# Mutational analysis of a minibinder against a nucleotidyltransferase domain-containing protein

The target was a nucleotidyltransferase domain-containing protein from Gammaproteobacteria, possibly a single domain of it, with the sequence: LIADRAWCVDQILPQAWQRFDWGDDPDIALGAVGGYGRGELHPYSDVDLLILLDSEDQESFREPIEGFLTLLWDIGLEVGQSVRSVQQCAEEARADLTVITTLMECRTICGPDSLRQRM

The starting design was a 67-residue minibinder: LAEEMRRHFRKLRREGSGLDAVDILENTLNLIEARGGDTEHDLRFLFMLLPRFIPKVEARRRRAANQ

The site was largely helical. On the target, C8, V9, I12, A16, L71, I75 and L77 formed a nonpolar surface, bordered by polar and charged residues including D4, Q15, R19, D74 and E78. The binder covered it with helix 2 (contacts from D20 to R35) and helix 3 (H41 to R60).

All structures and effects on binding described here were inferred by computation, not observed in experiments. Each mutant was made from, and compared with, the baseline: the best design so far, initially the starting one. Mutations always refer to the binder.

## 1. L25Q + L31Y + F45W

The mutant L25Q + L31Y + F45W was a poorer predicted binder. In the baseline, L25 lay against target I75, L31 against target Q11, and F45 across target R5, C8 and V9. The mutant could not be placed reliably on the target. Putting a polar glutamine beside I75 may have been costly, but the two larger aromatic rings could also have contributed.

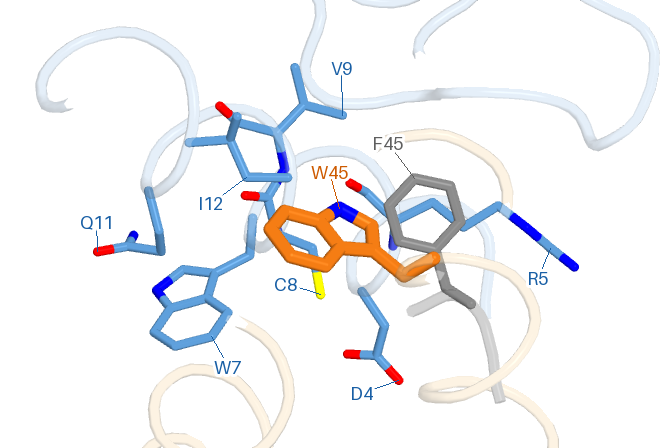
F45W near target R5, C8, V9 and I12, with the mutant laid onto the baseline pose (old side chain gray, new one orange, target residues blue). Dashes in these pictures mark polar contacts in a single prediction; the discussion ignores those that don't recur across predictions.

## 2. L25M + F45W + R60H

L25M + F45W + R60H left predicted binding about the same. M25 preserved the contact with target I75, while W45 kept the partners of phenylalanine and also reached target I12 and L77. H60, on helix 3, gave up the salt bridge to target D74. Gains and losses may have cancelled. Tryptophan evidently could fit at position 45, making it a less likely sole cause of the preceding result.

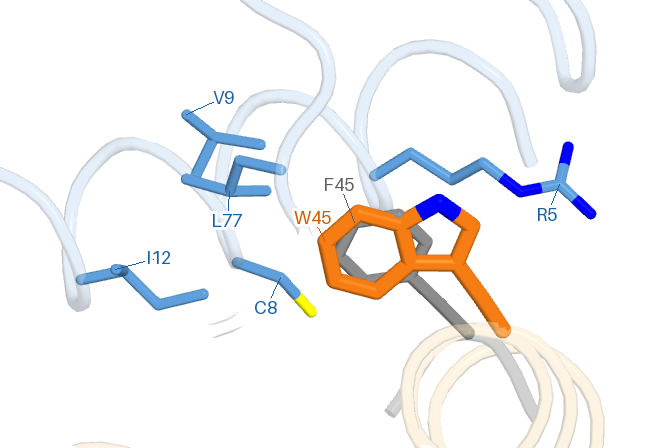
F45W beside target R5, C8, V9, I12 and L77.

## 3. I24L + L46W

I24L + L46W was expected to hurt binding. I24 sat in the middle of the helix 2 footprint, against target I12, Q15, A16, R19, L71 and I75, whereas L46 only grazed target I12. No dependable binding arrangement emerged. Leucine branches differently from isoleucine and may have fitted less well, or the bulky W46 may have crowded the space between the helices and the target.

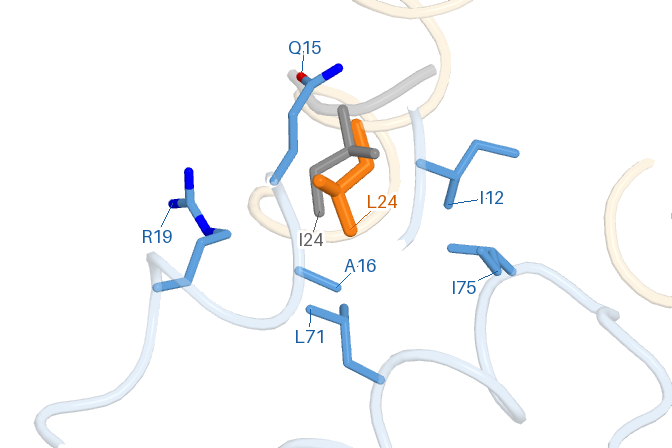
I24L with target I12, Q15, A16, R19, L71 and I75.

## 4. T28I + R35Y + F45S

Combining T28I + R35Y + F45S gave a poorer predicted binder, whose position on the target was uncertain. T28 had touched target I12 and hydrogen-bonded to Q15, and R35 had paired with target D4 while resting on W7. Isoleucine cannot make that side-chain hydrogen bond, tyrosine lacks the charge, and serine is too small to cover target C8 and V9 as F45 did. Any of these losses could have mattered.

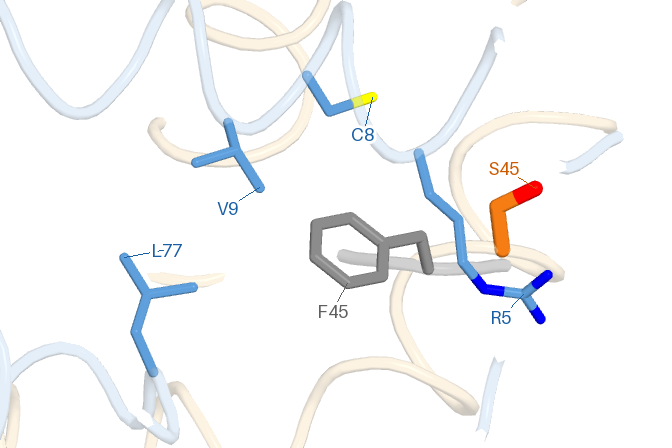
F45S near target R5, C8, V9 and L77, with the mutant laid onto the baseline pose.

## 5. D42R + F53H

D42R + F53H made little difference to predicted binding. On helix 3, R42 replaced a like-charge encounter with target D4 by a salt bridge and reached target W7. However, binder R35 lost its own bridge to D4. H53 only brushed target D74, where F53 had lain against both D74 and I75, and binder K56 lost its hydrogen bond to the target W73 backbone. These losses may have offset the better charge pairing.

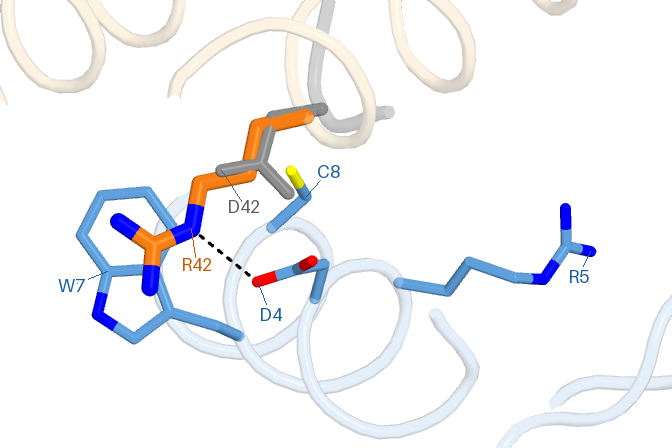
D42R beside target D4, R5, W7 and C8.

## 6. I24W + R35L + D42F

I24W + R35L + D42F was expected to hurt, and no convincing complex was obtained. Tryptophan may have been too large for the space I24 occupied among target I12, A16, L71 and I75. The other mutations removed the repulsion between D42 and target D4, but also the salt bridge from R35, leaving that acidic residue facing nonpolar side chains.

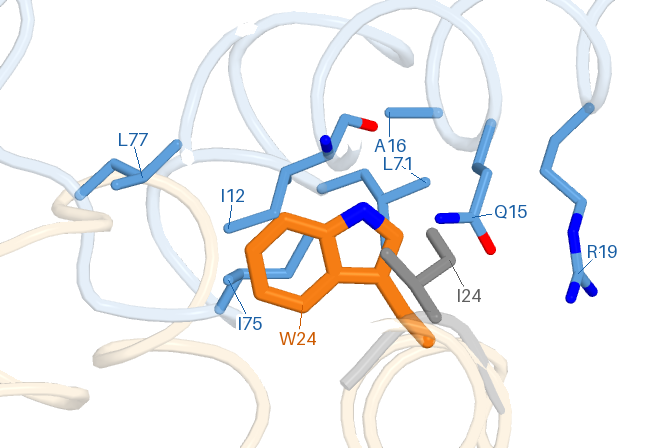
I24W among target I12, Q15, A16, R19, L71, I75 and L77, with the mutant laid onto the baseline pose.

## 7. N27R + T28Q

Predicted binding was essentially unchanged by N27R + T28Q. Both original helix 2 residues had hydrogen-bonded to target Q15, and neither replacement did. R27 rested against Q15, close to the like charge of target R19, while Q28 spread across target C8, Q11 and I12. The hydrogen bonds thus appeared dispensable, at least when broader packing took their place.

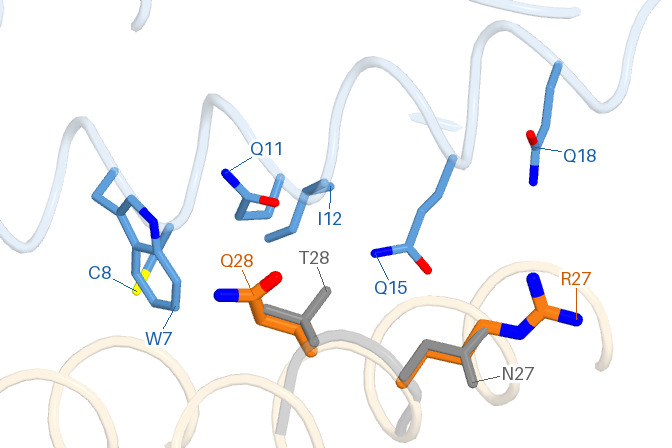
N27R and T28Q with target C8, Q11, I12 and Q15.

## 8. L25P + R52T + K56D

L25P + R52T + K56D produced a poorer predicted binder with no well-defined docking position. R52 had hydrogen-bonded to the target G76 backbone and paired with E78, and K56 had bonded to the target W73 backbone. Threonine probably lacked the reach, and aspartate brought negative charge toward target D74. Proline, replacing the leucine beside target I75, could also have distorted helix 2.

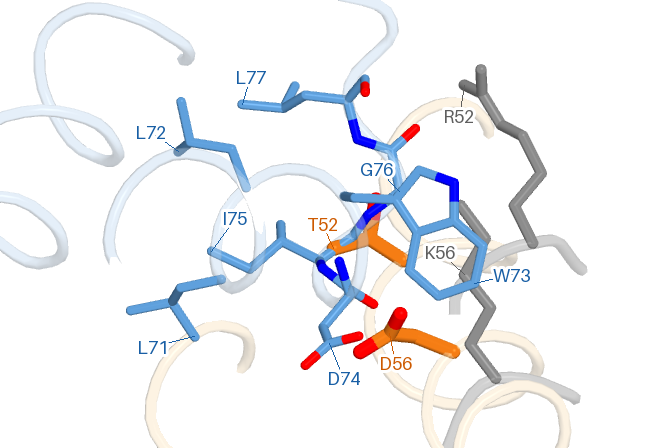
R52T and K56D near target W73, D74, G76 and L77, with the mutant laid onto the baseline pose.

## 9. D42R + P51M

D42R + P51M was expected to help, and became the baseline. R42 again formed a salt bridge with target D4, displacing binder R35 from that role, and lay against target W7 and C8. Binder H41 gained contact with D4, although L25 and I32 lost contact with target I75 and C8, respectively.

Neither proline nor methionine at position 51 engaged the target steadily, but removing a proline may have steadied helix 3. Since D42R had brought no net gain alongside F53H, the charge reversal could not take sole credit.

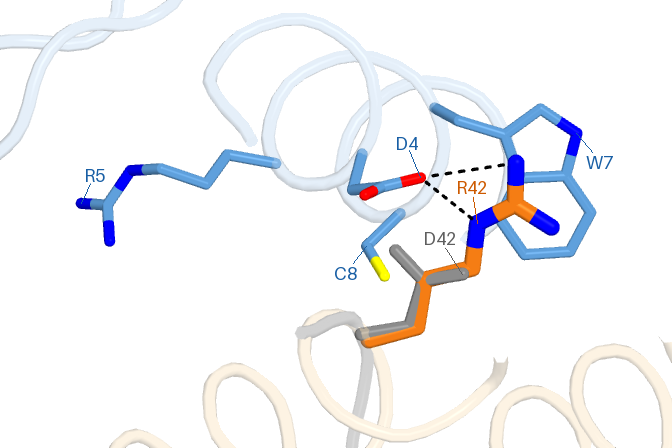
D42R with target D4, R5, W7 and C8.

## 10. G18D + H41D

G18D + H41D had no clear effect on predicted binding. D18, in a binder loop previously clear of the target, approached the like charge of target D74. D41 kept the histidine's contacts with target L1 and D4 but introduced a similar repulsion. Meanwhile, binder L25 and I32 regained their packing. The added charges may have been tolerated because they lay at the edges of the interface, where water could screen them.

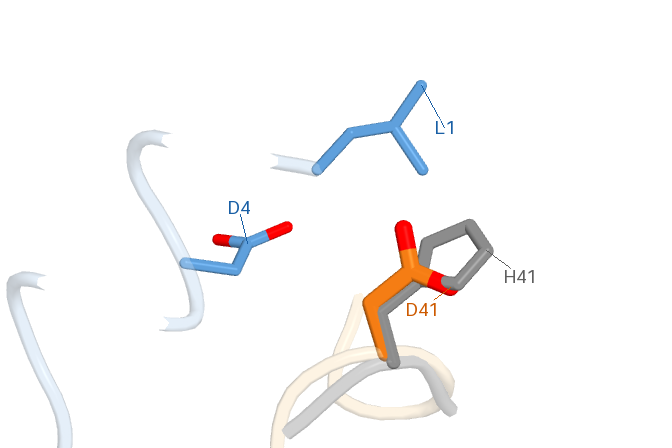
H41D beside target L1 and D4.

## 11. L31Q + K56M

The mutant L31Q + K56M was a comparable predicted binder. Q31 lay against target Q11 as leucine had, suggesting that this polar partner did not require a nonpolar side chain. M56 still touched target D74 but lost the packing and backbone hydrogen bond to W73, a loss that carried no evident cost in this combination.

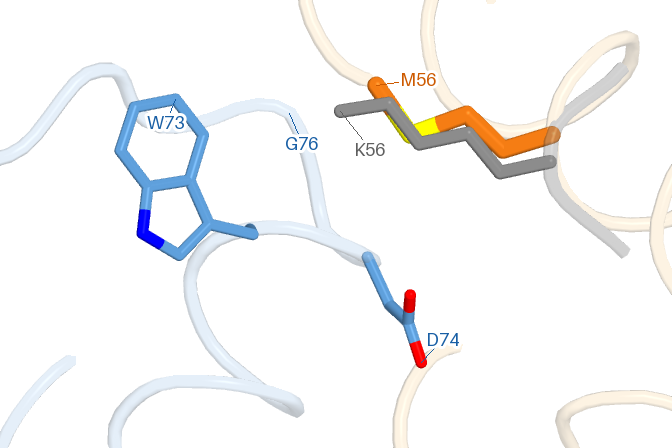
K56M near target W73, D74 and G76.

## 12. D23N + I24Y

With D23N + I24Y, the design became a poorer predicted binder. Neutral N23 lost the salt bridge to target R19 and only skimmed Q15. Y24 touched R19 but, unlike isoleucine, missed target I12. Further along helix 2, T28 lost target I12 and Q15, and R35 lost target W7. This pattern suggested that the larger ring had shifted the helix, although the missing charge pair may also have contributed.

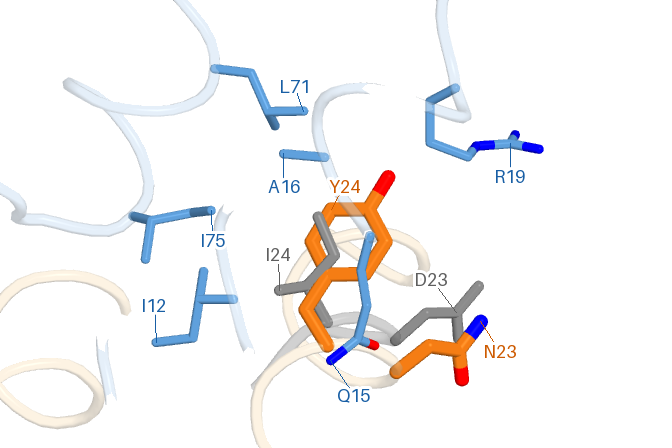
D23N and I24Y with target I12, Q15, A16, R19, L71 and I75.

## 13. R35F + L49D

R35F + L49D was expected to hurt, and the binding mode could not be established. R35 had been resting on target W7, a contact that phenylalanine might in principle have supplied. L49 had covered target G76 and L77. Aspartate there seemed the likelier problem, since burying a carboxylate against a nonpolar surface strips away its water without offering a charged partner.

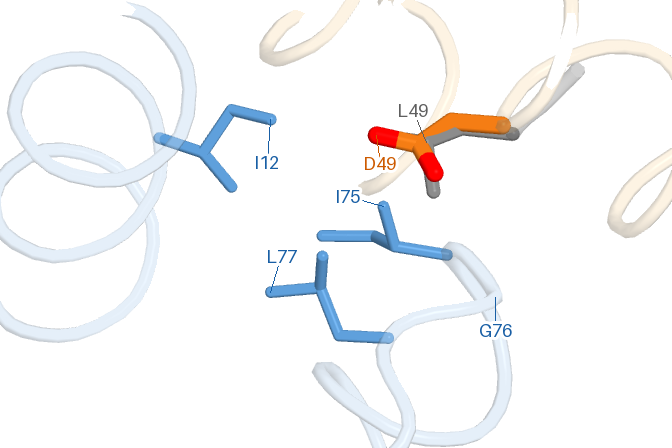
L49D near target I12, I75, G76 and L77.

## 14. D23E + R52K

D23E + R52K was predicted to be roughly neutral for binding. Both mutations conserved charge, and both salt bridges survived: E23 with target R19, and K52 with target E78. Lysine still lay against target G76 but no longer hydrogen-bonded to its backbone. In this background, charge appeared to matter more than exact side-chain shape.

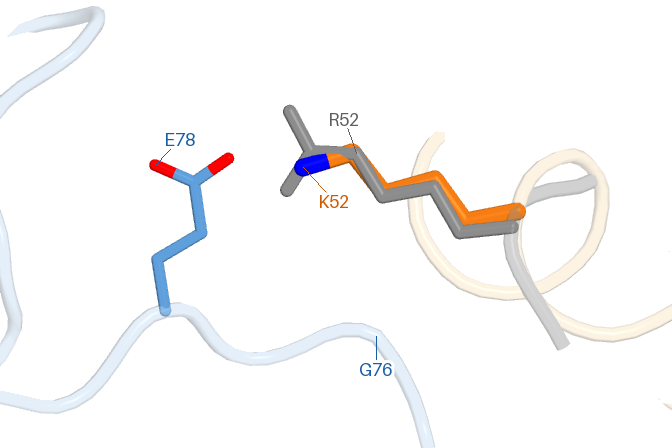
R52K beside target G76 and E78.

## 15. I24F + F53Y + K56Y

The aromatic mutations I24F + F53Y + K56Y yielded a poorer predicted binder. F24 retained most of the isoleucine's partners but lost target A16. Y53 added contact with target I75, and Y56 exchanged the hydrogen bond to the target W73 backbone for one to D74. Binder L49 also lost contact with target G76. The rings may have disturbed the close fit of the helices, though no single mutation could be blamed.

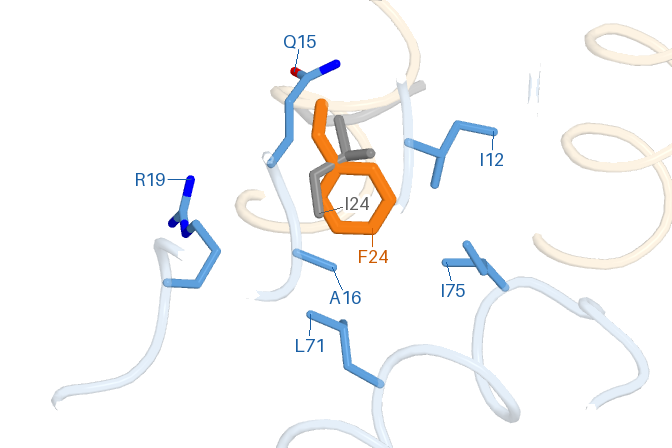
I24F among target I12, Q15, A16, R19, L71 and I75.

## 16. L1M + F53H

L1M + F53H was a far better predicted binder and became the baseline. Binder position 1 made no steady target contact before or after. H53 hydrogen-bonded to the backbone of target D74, which the phenylalanine side chain could not do. Binder D20 gained contact with target L71, and A21 with target D74 and I75, while D23 and K56 lost some packing.

The smaller, polar ring may have let helix 2 settle closer. F53H had not formed this bond in mutant 5, which still had P51, so any benefit probably depended on the surrounding sequence.

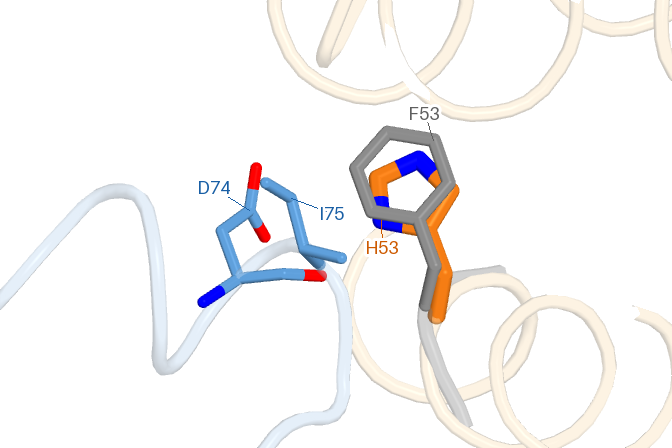
F53H beside target D74 and I75.

## 17. R52K + K56M

R52K + K56M was expected to hurt binding. K52 kept the salt bridge with target E78, and M56 lay against target W73 and D74, but the hydrogen bonds to the target G76 and W73 backbone both disappeared. Each mutation had been tolerated in a separate mutant of the previous baseline. Losing both bonds may have been too much, or they may have mattered more once H53 was present.

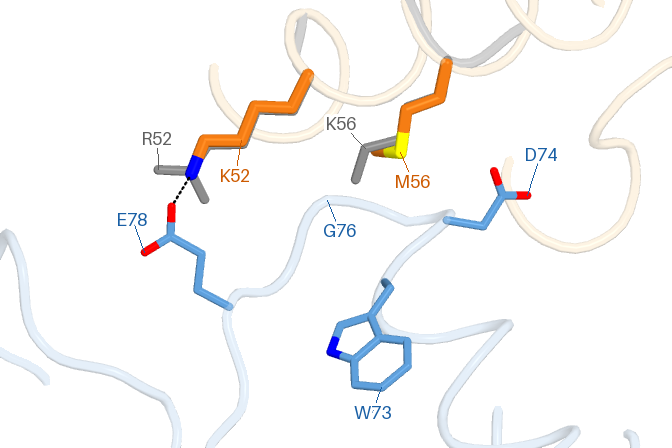
R52K and K56M with target W73, D74, G76 and E78.

## 18. E3R + K11R + E40R

E3R + K11R + E40R was expected to help and was carried forward. Binder positions 3 and 11 lay on helix 1 and position 40 on helix 3, and none engaged the target steadily before or after, so contacts did not explain the gain. The added positive charge might have complemented the target's acidic residues at a distance, or altered the binder's own stability.

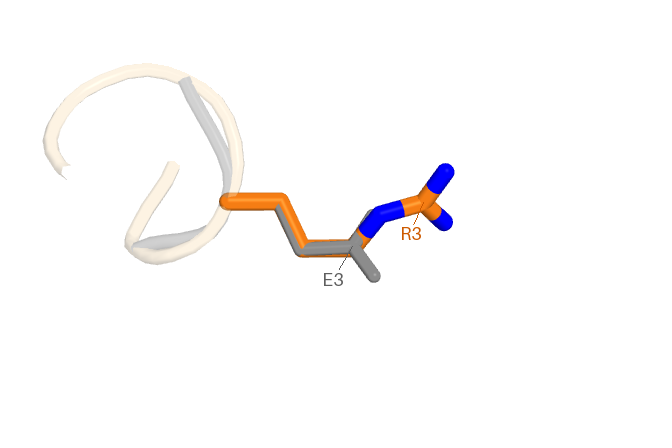
E3R, with no target residue close enough to be drawn.

## The best design and the preferences of the target

The best design carried L1M + E3R + K11R + E40R + D42R + P51M + F53H. It was a far better predicted binder than the start, with a confidently modelled interface and the sequence: MAREMRRHFRRLRREGSGLDAVDILENTLNLIEARGGDTRHRLRFLFMLLMRHIPKVEARRRRAANQ

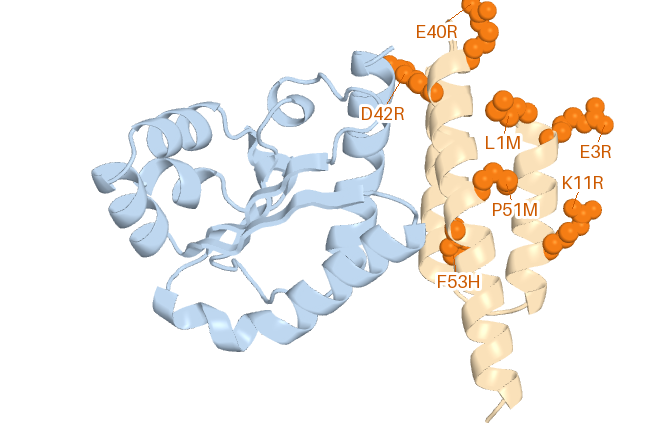
The final complex, with the target in pale blue, the binder in pale orange and side chains differing from the start as orange spheres.

The predictions favored a closely fitted nonpolar center. Binder I24 lay among target I12, A16, L71 and I75, supported by L25 against target I75, an aromatic residue at 45 over target C8 and V9, and L49 over target G76 and L77. Methionine at 25 and tryptophan at 45 could be accommodated, as could polar replacements at 27, 28 and 31.

Around this center, they favored complementary charges: acidic residues at binder positions 20 and 23 for target R19, arginine at 42 for target D4, and a basic residue at 52 for target E78. Binder R52, H53 and K56 together supplied hydrogen bonds to the target backbone between W73 and G76. The gains involving R42 and H53 appeared only in designs that also had methionine in place of P51.

The predictions argued against replacing I24, especially with an aromatic ring, placing serine at 45 or aspartate at 49, introducing proline into helix 2, or removing the backbone hydrogen bonds from 52 and 56 together. Because every mutant combined several mutations, these preferences remained inferences rather than isolated effects.